The starting design was a 91-residue helical minibinder set against the endoribonuclease YbeY from Bacillota. Its second helix lay across the target's strands and an adjoining helix, while its first helix met nearby loops and a short helix. The structures and binding effects described here, however plausible, were computed rather than measured.

Target sequence: MSLVIDFFDETEEVKEEYVNMIRELLEKAAQMEGVEDGTELSVTFVDNERIREINRDYRGKDQPTDVISFALEDMGEGEVEIIGADMPRMLGDLIISIPRTKEQAEEYGHSFDRELGFLALHGFLHLLGYDHMTEEDEKEMFGKQKEILGAFGLRR

Starting binder sequence: MSDEEIEQVIEMLDRMLEKRREMIKAGGRGLYILVRASMGRIYRSLKLLMEKAGDREEFRKRVGELLEKFDEIAEEFEEMKKKLEEEEARQ

Predicted complex (target, then binder):
């Protein structure tokens, strides 16, 4: 086991099988990206109103979204890059809207678990430092997502 | 762990704790989730750091102070949780 993931489900709708799927997917991603064993993050499942409140309170945007990632470095806390041997690396937090996931799954013709996995992976790569601010960065990030989802068995 | 590494981790954990206290004081419903999401890993790191400090009394004292701060923040968090539950019940 390479990651320590704290899961919280405010919706009470996410079955254990989906939590296990996300854990396995992110552990596969961590393996492929060379993430140190014991690296920590959290994943919280919320409804649209909650994620809207988070978006408003933290980012100043009063609107819902599908996933938010809060990297430890973005909160001004800093990370000591080389403590991994003795202290676990801390990536940050992922917040995922379950209603938005369901809506996007229907819109794209995907199963719920495929869409949920995609959003979790997307947020995870953001925590690792990938972004999509430029066209070049976006291609790299989506290419990585496609590679990992294919290796795991979840096609976009 | 070297003394320098322990010092760096102490400073990082202290900043993380103070940030959570600030988020609790701000009182936003959205910020509650971020505090909850991080408390477990902060606690685990504090416990591990105490082990890594070994018999170095100065560092053990400083980590003990952080553990006391953690306990204070945990109580503040529980108070915020109760207030949010009361507000929800009134609607």
């Amino acid at each position: 086991m390479s990651l320590v993931i704290d899961f919280f489900d405010e919706t009470e709708e996410v079955k254990e099988e989906y939590v296990n799927m996300i854990r396995e997917l992110l552990e596969k991603a961590a393996q492929m990206e060379g993430v140190e064993d014991g690296t920590e993050l959290s994943v919280t499942f919320v409804d649209n109103e909650r994620i809207r409140e988070i978006n408003r309170d933290y980012r100043g945007k009063d609107q819902p979204t599908d996933v938010i990632s809060f990297a430890l470095e973005d909160m001004g806390e800093g990370e000591v890059e080389i403590i991994g041997a003795d202290m676990p690396r801390m990536l940050g937090d992922l917040i995922i809207s379950i209603p938005r996931t369901k809506e996007q799954a229907e819109e794209y013709g995907h199963s719920f678990d495929r869409e949920l996995g995609f959003l979790a992976l997307h947020g995870f790569l953001h925590l690792l430092g990938y972004d999509h601010m430029t066209e070049e960065d976006e291609k790299e990030m989506f290419g990585k997502q496609k590679e990992i989802l294919g290796a795991f068995g979840l096609r976009r | 762990m070297s003394d320098e590494e322990i010092e760096q981790v102490i400073e990082m954990l202290d900043r993380m704790l103070e940030k959570r206290r600030e988020m609790i004081k701000a009182g936003g419903r959205g910020l509650y989730i971020l505090v909850r999401a991080s408390m477990g890993r902060i606690y685990r790191s504090l416990k591990l750091l105490m082990e890594k400090a070994g018999d170095r009394e100065e560092f053990r004292k400083r980590v003990g102070e952080l553990l006391e701060k953690f306990d204070e923040i945990a109580e503040e968090f529980e108070e915020m949780k109760k207030k949010l539950e009361e507000e929800e019940a009134r609607q």

At one end of the second helix, binder L31, I33 and L34 formed a hydrophobic cluster against target I54, Y58 and F70. Farther along, binder R36, R41 and R44 paired with acidic target residues, and binder L48 rested on target M87 and P88. Every edit below was made in the binder, and each mutant was compared with the baseline, the best design up to that point.

The first mutant combined L34→N and A37→V in the second helix. L34 had packed on target Y58 and F70, while A37 had only grazed the strands around target F8, S42 and T44. Binding was predicted to be far weaker, and no reliable pose emerged. A polar group against the aromatic rings, a branched side chain crowding the strands, or both could have been responsible.

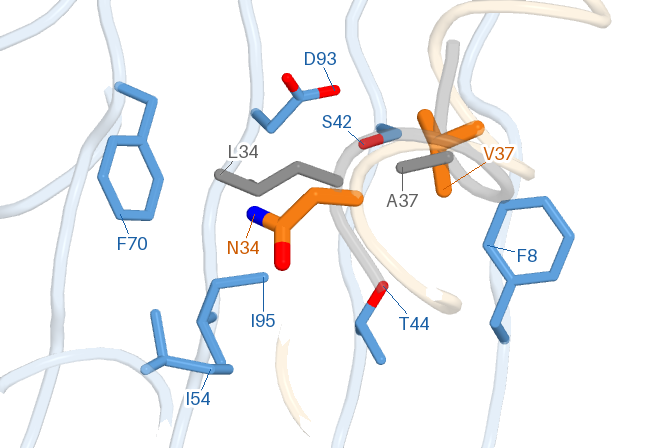
L34→N and A37→V laid onto the earlier pose near target F8, S42 and F70, with old side chains gray, new ones orange and target residues blue. Here and below, any dashes link polar atoms that lie close in one sampled model; the discussion ignores those that don't recur across predictions.

A37→H was next paired with R44→V, which replaced an arginine salt-bridged to target D6 and E40. The predicted outlook for binding was negative. H37 hydrogen-bonded to target S42 and packed on target D93, but V44 made no lasting contact, and the lost charge pairs may have outweighed anything histidine added.

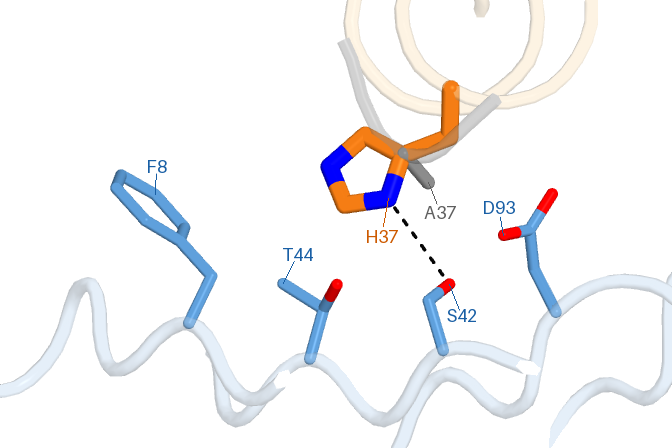
A37→H beside target F8, S42, T44 and D93.

M16→Y and R20→Q altered the first helix, where M16 had touched target L72, E77 and M90 and R20 had paired with target E77. The mutant's modelled grip was about the same as before. Y16 kept only target L72 and Q20 had no steady partner, suggesting that the lost contacts contributed little.

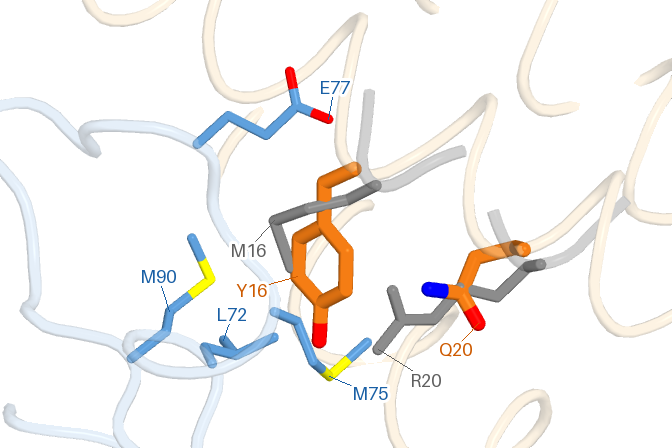
M16→Y and R20→Q near target L72, M75, E77 and M90.

Another mutant carried Q8→I, G28→K, L34→D and A37→W. Q8 had no regular partner, loop residue G28 skimmed target D57, L34 lay on the aromatic pair, and A37 faced the strands. These edits were predicted to weaken binding greatly, and the binder could not be placed with confidence. A charge on a hydrophobic patch and a bulky ring in a small space were both plausible causes.

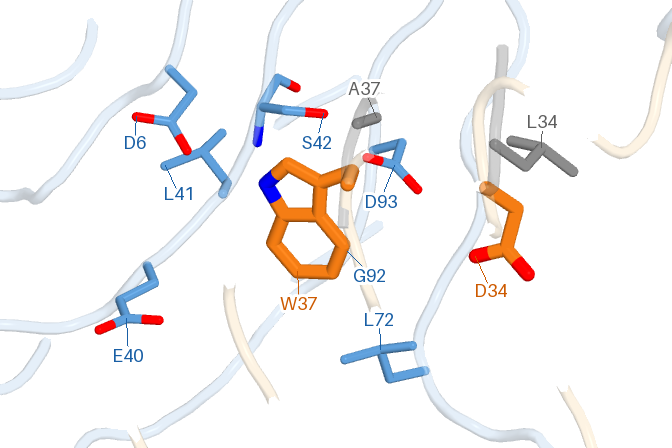
A37→W and L34→D, with target D6, E40, S42, L72 and D93.

G30→P and S38→R followed. The G30 backbone had hydrogen-bonded to target D57, and S38 had scarcely reached target D93. Computed binding improved, and both edits entered the baseline. R38 formed salt bridges with target E79 and D93 and packed on target M90, whereas P30 touched the target only lightly. Arginine probably suited this acidic pocket, although proline may also have helped by stiffening the start of the helix.

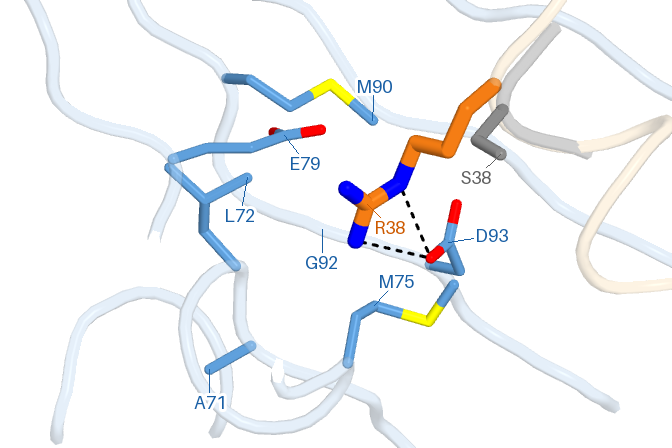
S38→R among target L72, E79, M90 and D93.

I33→T was tested with F77→L. I33 had packed on target E10, R50 and I54, while F77, in the binder's third helix, had no steady target contact. This mutant was expected to bind far less tightly, and it gave no dependable pose. Either edit could have been the cause; shrinking F77 might have disturbed the binder's own packing.

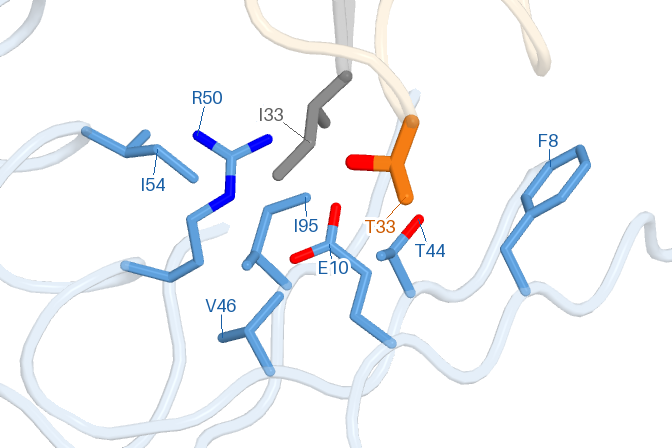
I33→T laid onto the earlier pose, near target E10, T44, R50 and I54.

The same I33→T edit was then combined with R20→K, at a position with no stable partner in this baseline. The binding forecast was unfavorable. T33 hydrogen-bonded to target E10 and R50 and packed on target T44, and K20 paired with target E79. These new contacts did not explain the decline.

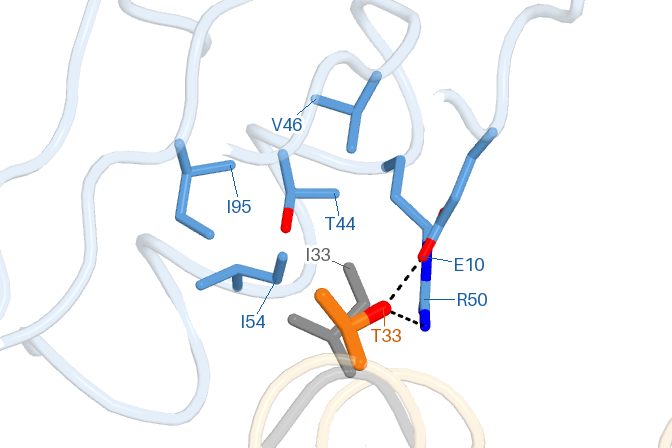
I33→T with target E10, T44, R50 and I54.

V9→K, R20→V, R29→A and L48→M were introduced together. V9 had packed on target I82 and M87, L48 on target M87 and P88, and R20 on nothing consistently. R29 had paired with target E53 and lain against target R50, hydrogen-bonding to it through the backbone. The predicted grip was far looser, with no trustworthy pose. Placing lysine against the hydrophobic loop was one possible cause among several.

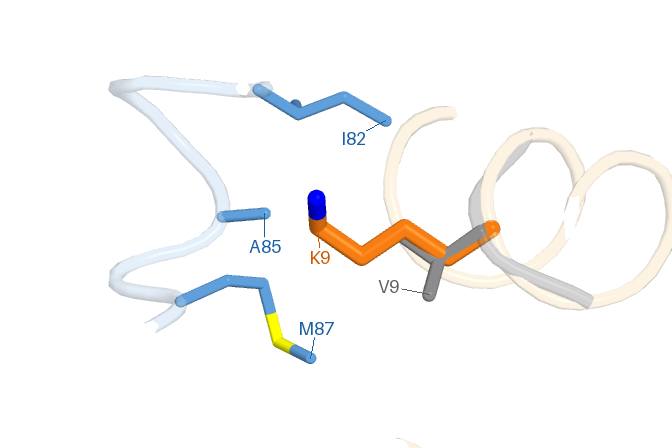
V9→K laid onto the earlier pose beside target I82, A85 and M87.

R29→S was paired with I33→T, changing two residues that both leaned on target R50, with R29 also bridging to target E53. The pair was predicted to strengthen binding greatly and was carried forward. S29 kept the backbone bond to target R50 and hydrogen-bonded to target E53, without setting one positive charge beside another. T33 bonded to target E10 and R50 while packing on target T44 and I54. Threonine's hydroxyl and methyl groups seemed to suit this mixed site, but its earlier results showed that any benefit depended on the accompanying edits.

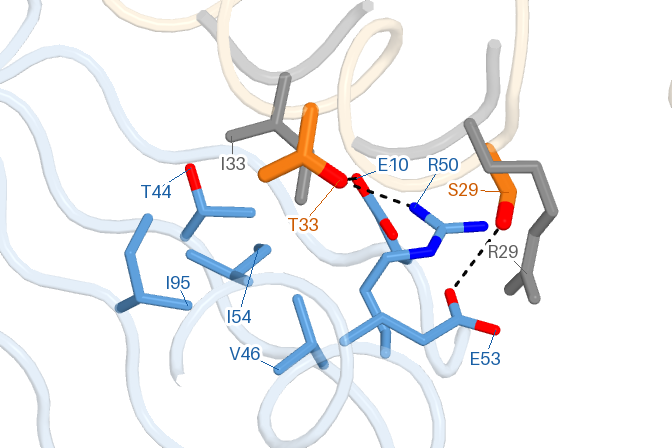
I33→T and R29→S near target E10, R50, E53 and I54.

The next mutant carried E5→Q, M16→Y, A37→I and R38→Q. E5 had brushed the loop around target G84, and M16 had touched target E79. A37 had packed on target D93, with a backbone bond to target S42. R38 had bridged target E79 and D93 and bonded to the backbone of target A71 and L72. Computed binding deteriorated sharply, and the pose shifted. Q5 met target I82, Y16 target L72 and M90, and I37 target F8, while Q38 kept only target D93. The lost positive charge and the added bulk at position 37 were the likeliest causes.

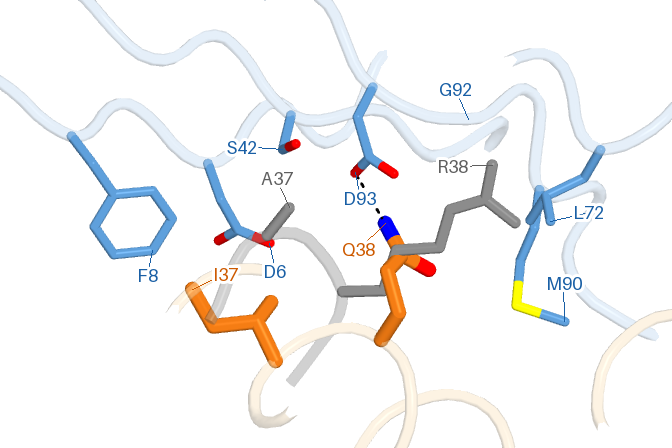
R38→Q and A37→I, with target F8, S42, L72, M90 and D93.

L31→N replaced a leucine packed on target Y58 and came with K83→E, away from the interface in the third helix. The mutant was predicted to bind about as tightly as the baseline and was not retained. N31 hydrogen-bonded to target Y58, apparently a fair exchange for the hydrophobic contact, and E83 remained without a partner.

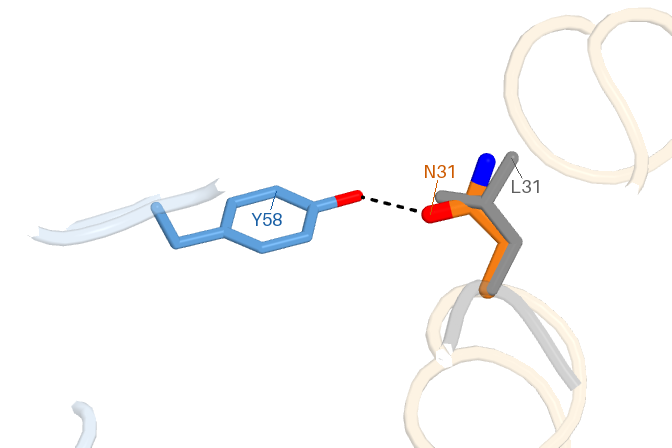
L31→N beside target Y58.

P30→K and A37→I changed a proline resting on target E53 and the alanine beside target S42 and D93. The computed outlook was strongly negative, and no convincing pose was found. Every mutant that enlarged A37 had lost ground, which suggested crowding, although each also carried other edits.

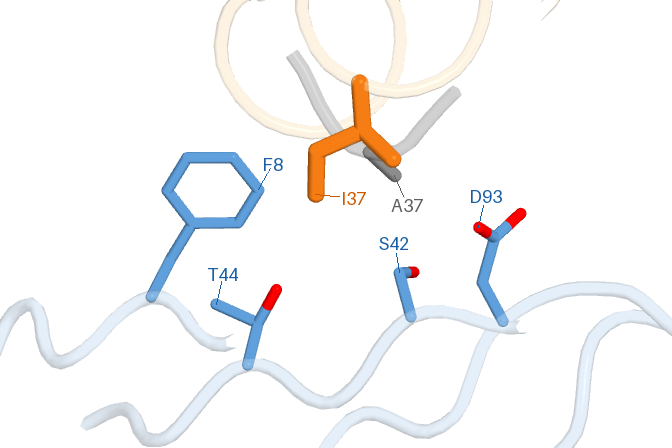
A37→I near target F8, S42, T44 and D93.

Q8→S was combined with R41→M. Q8 now packed on target I82, while R41 paired with target E40 and E79, bonded to the backbone of target P88 and lay on target M90. The modelled grip was essentially unchanged, and the baseline stood. S8 only skirted target V80, but M41 packed on target E40, L41, S42 and M90, perhaps making up for the salt bridges.

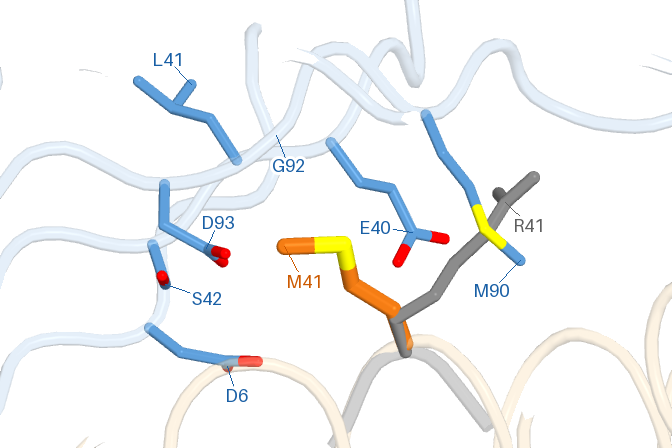
R41→M among target E40, L41, S42 and M90.

P30→G, T33→I and R38→S restored three starting residues, alongside E75→K at a binder position that did not contact the target. P30 had touched target E53, T33 had bonded to target E10 and R50, and R38 had bridged target E79 and D93. Binding was predicted to weaken greatly. I33 packed without hydrogen bonds, G30 and S38 made only glancing contact, and K75 found no partner. The restored positions probably mattered as a group, but their shares could not be separated.

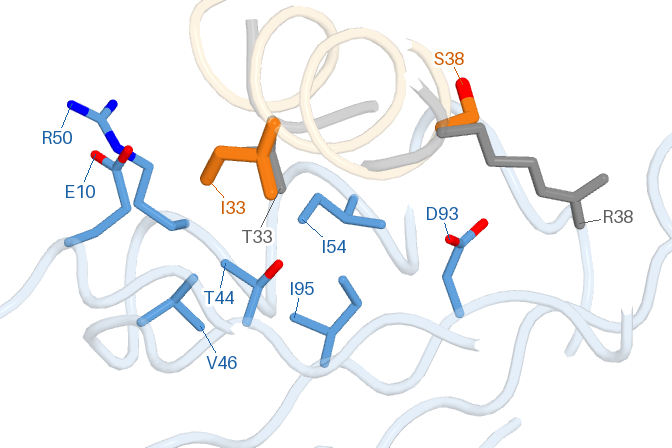
T33→I and R38→S, with target E10, R50, I54 and D93.

R20→K, S29→R, L31→N and E65→K made up another mutant. In this baseline R20 paired with target E77, S29 bonded to target R50 and E53, L31 packed on target Y58, and E65 had no target partner. Predicted binding improved, and all four edits were kept. N31 hydrogen-bonded to target Y58, R29 packed on target R50 despite their like charges, and neither lysine made steady contact. The contacts did not account for the gain, though added positive charge may have suited the largely acidic target. Serine was evidently not essential at position 29.

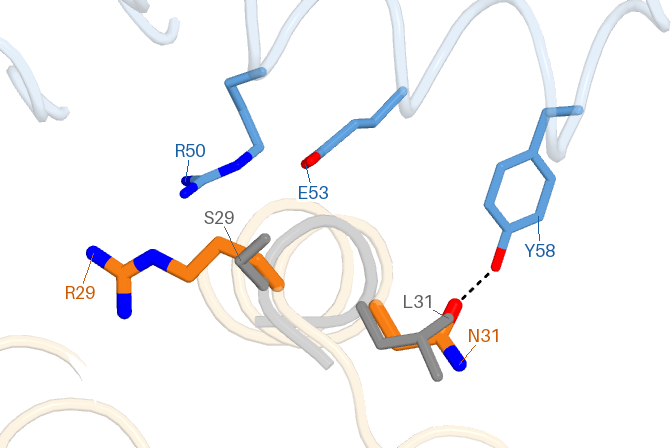
S29→R and L31→N near target R50, E53 and Y58.

R41→A was tested with L48→N. R41 had packed on target M90 and G92 and paired with target D93, while L48 had rested on target M87 and P88. Computed binding held steady, and neither edit was adopted. A41 still touched target M90 and N48 kept both partners, so neither site appeared to need its original side chain.

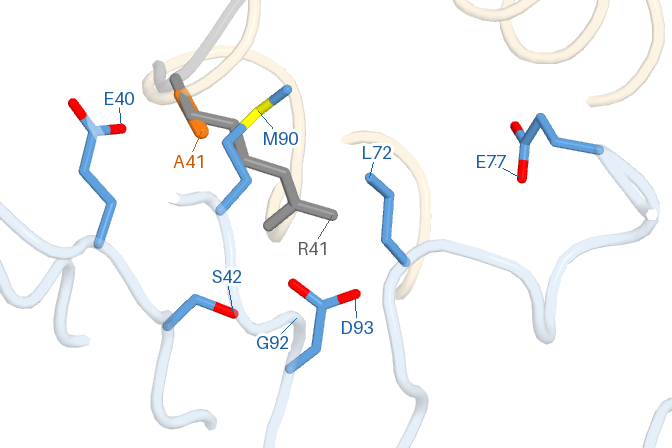
R41→A near target E40, M90, G92 and D93.

The best design overall carried R20→K, G30→P, L31→N, I33→T, S38→R and E65→K. It was predicted to bind far better than the starting design, with a confidently modelled interface.

Final binder sequence: MSDEEIEQVIEMLDRMLEKKREMIKAGGRPNYTLVRARMGRIYRSLKLLMEKAGDREEFRKRVGKLLEKFDEIAEEFEEMKKKLEEEEARQ

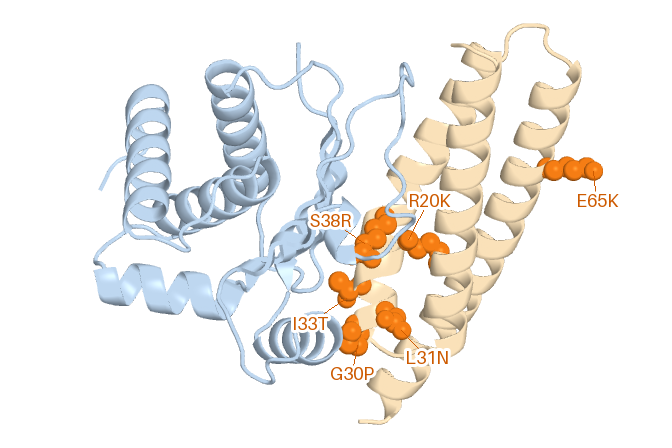
The final complex, with the target pale blue, the binder pale orange and side chains that differ from the start as orange spheres.

The predictions favored a binder anchored by its second helix. The best designs combined proline at binder position 30, threonine at 33 bonding to target E10 and R50, and arginine at 38 reaching target D93. They kept a hydrophobic leucine at 34 on target Y58 and F70, a small alanine at 37 over the strands, and arginine at 44 between target D6 and E40. Binder V9 and M12 supplied nonpolar contacts to the loop bearing target I82 and M87. Positions 29, 31, 41 and 48 accepted more than one kind of side chain.

The changes to avoid, according to the predictions, were a larger residue at binder position 37, a polar or charged one at 34, loss of arginine at 38 or 44, and possibly a charge at 9. Because every mutant carried several edits, these preferences remained inferences from combinations.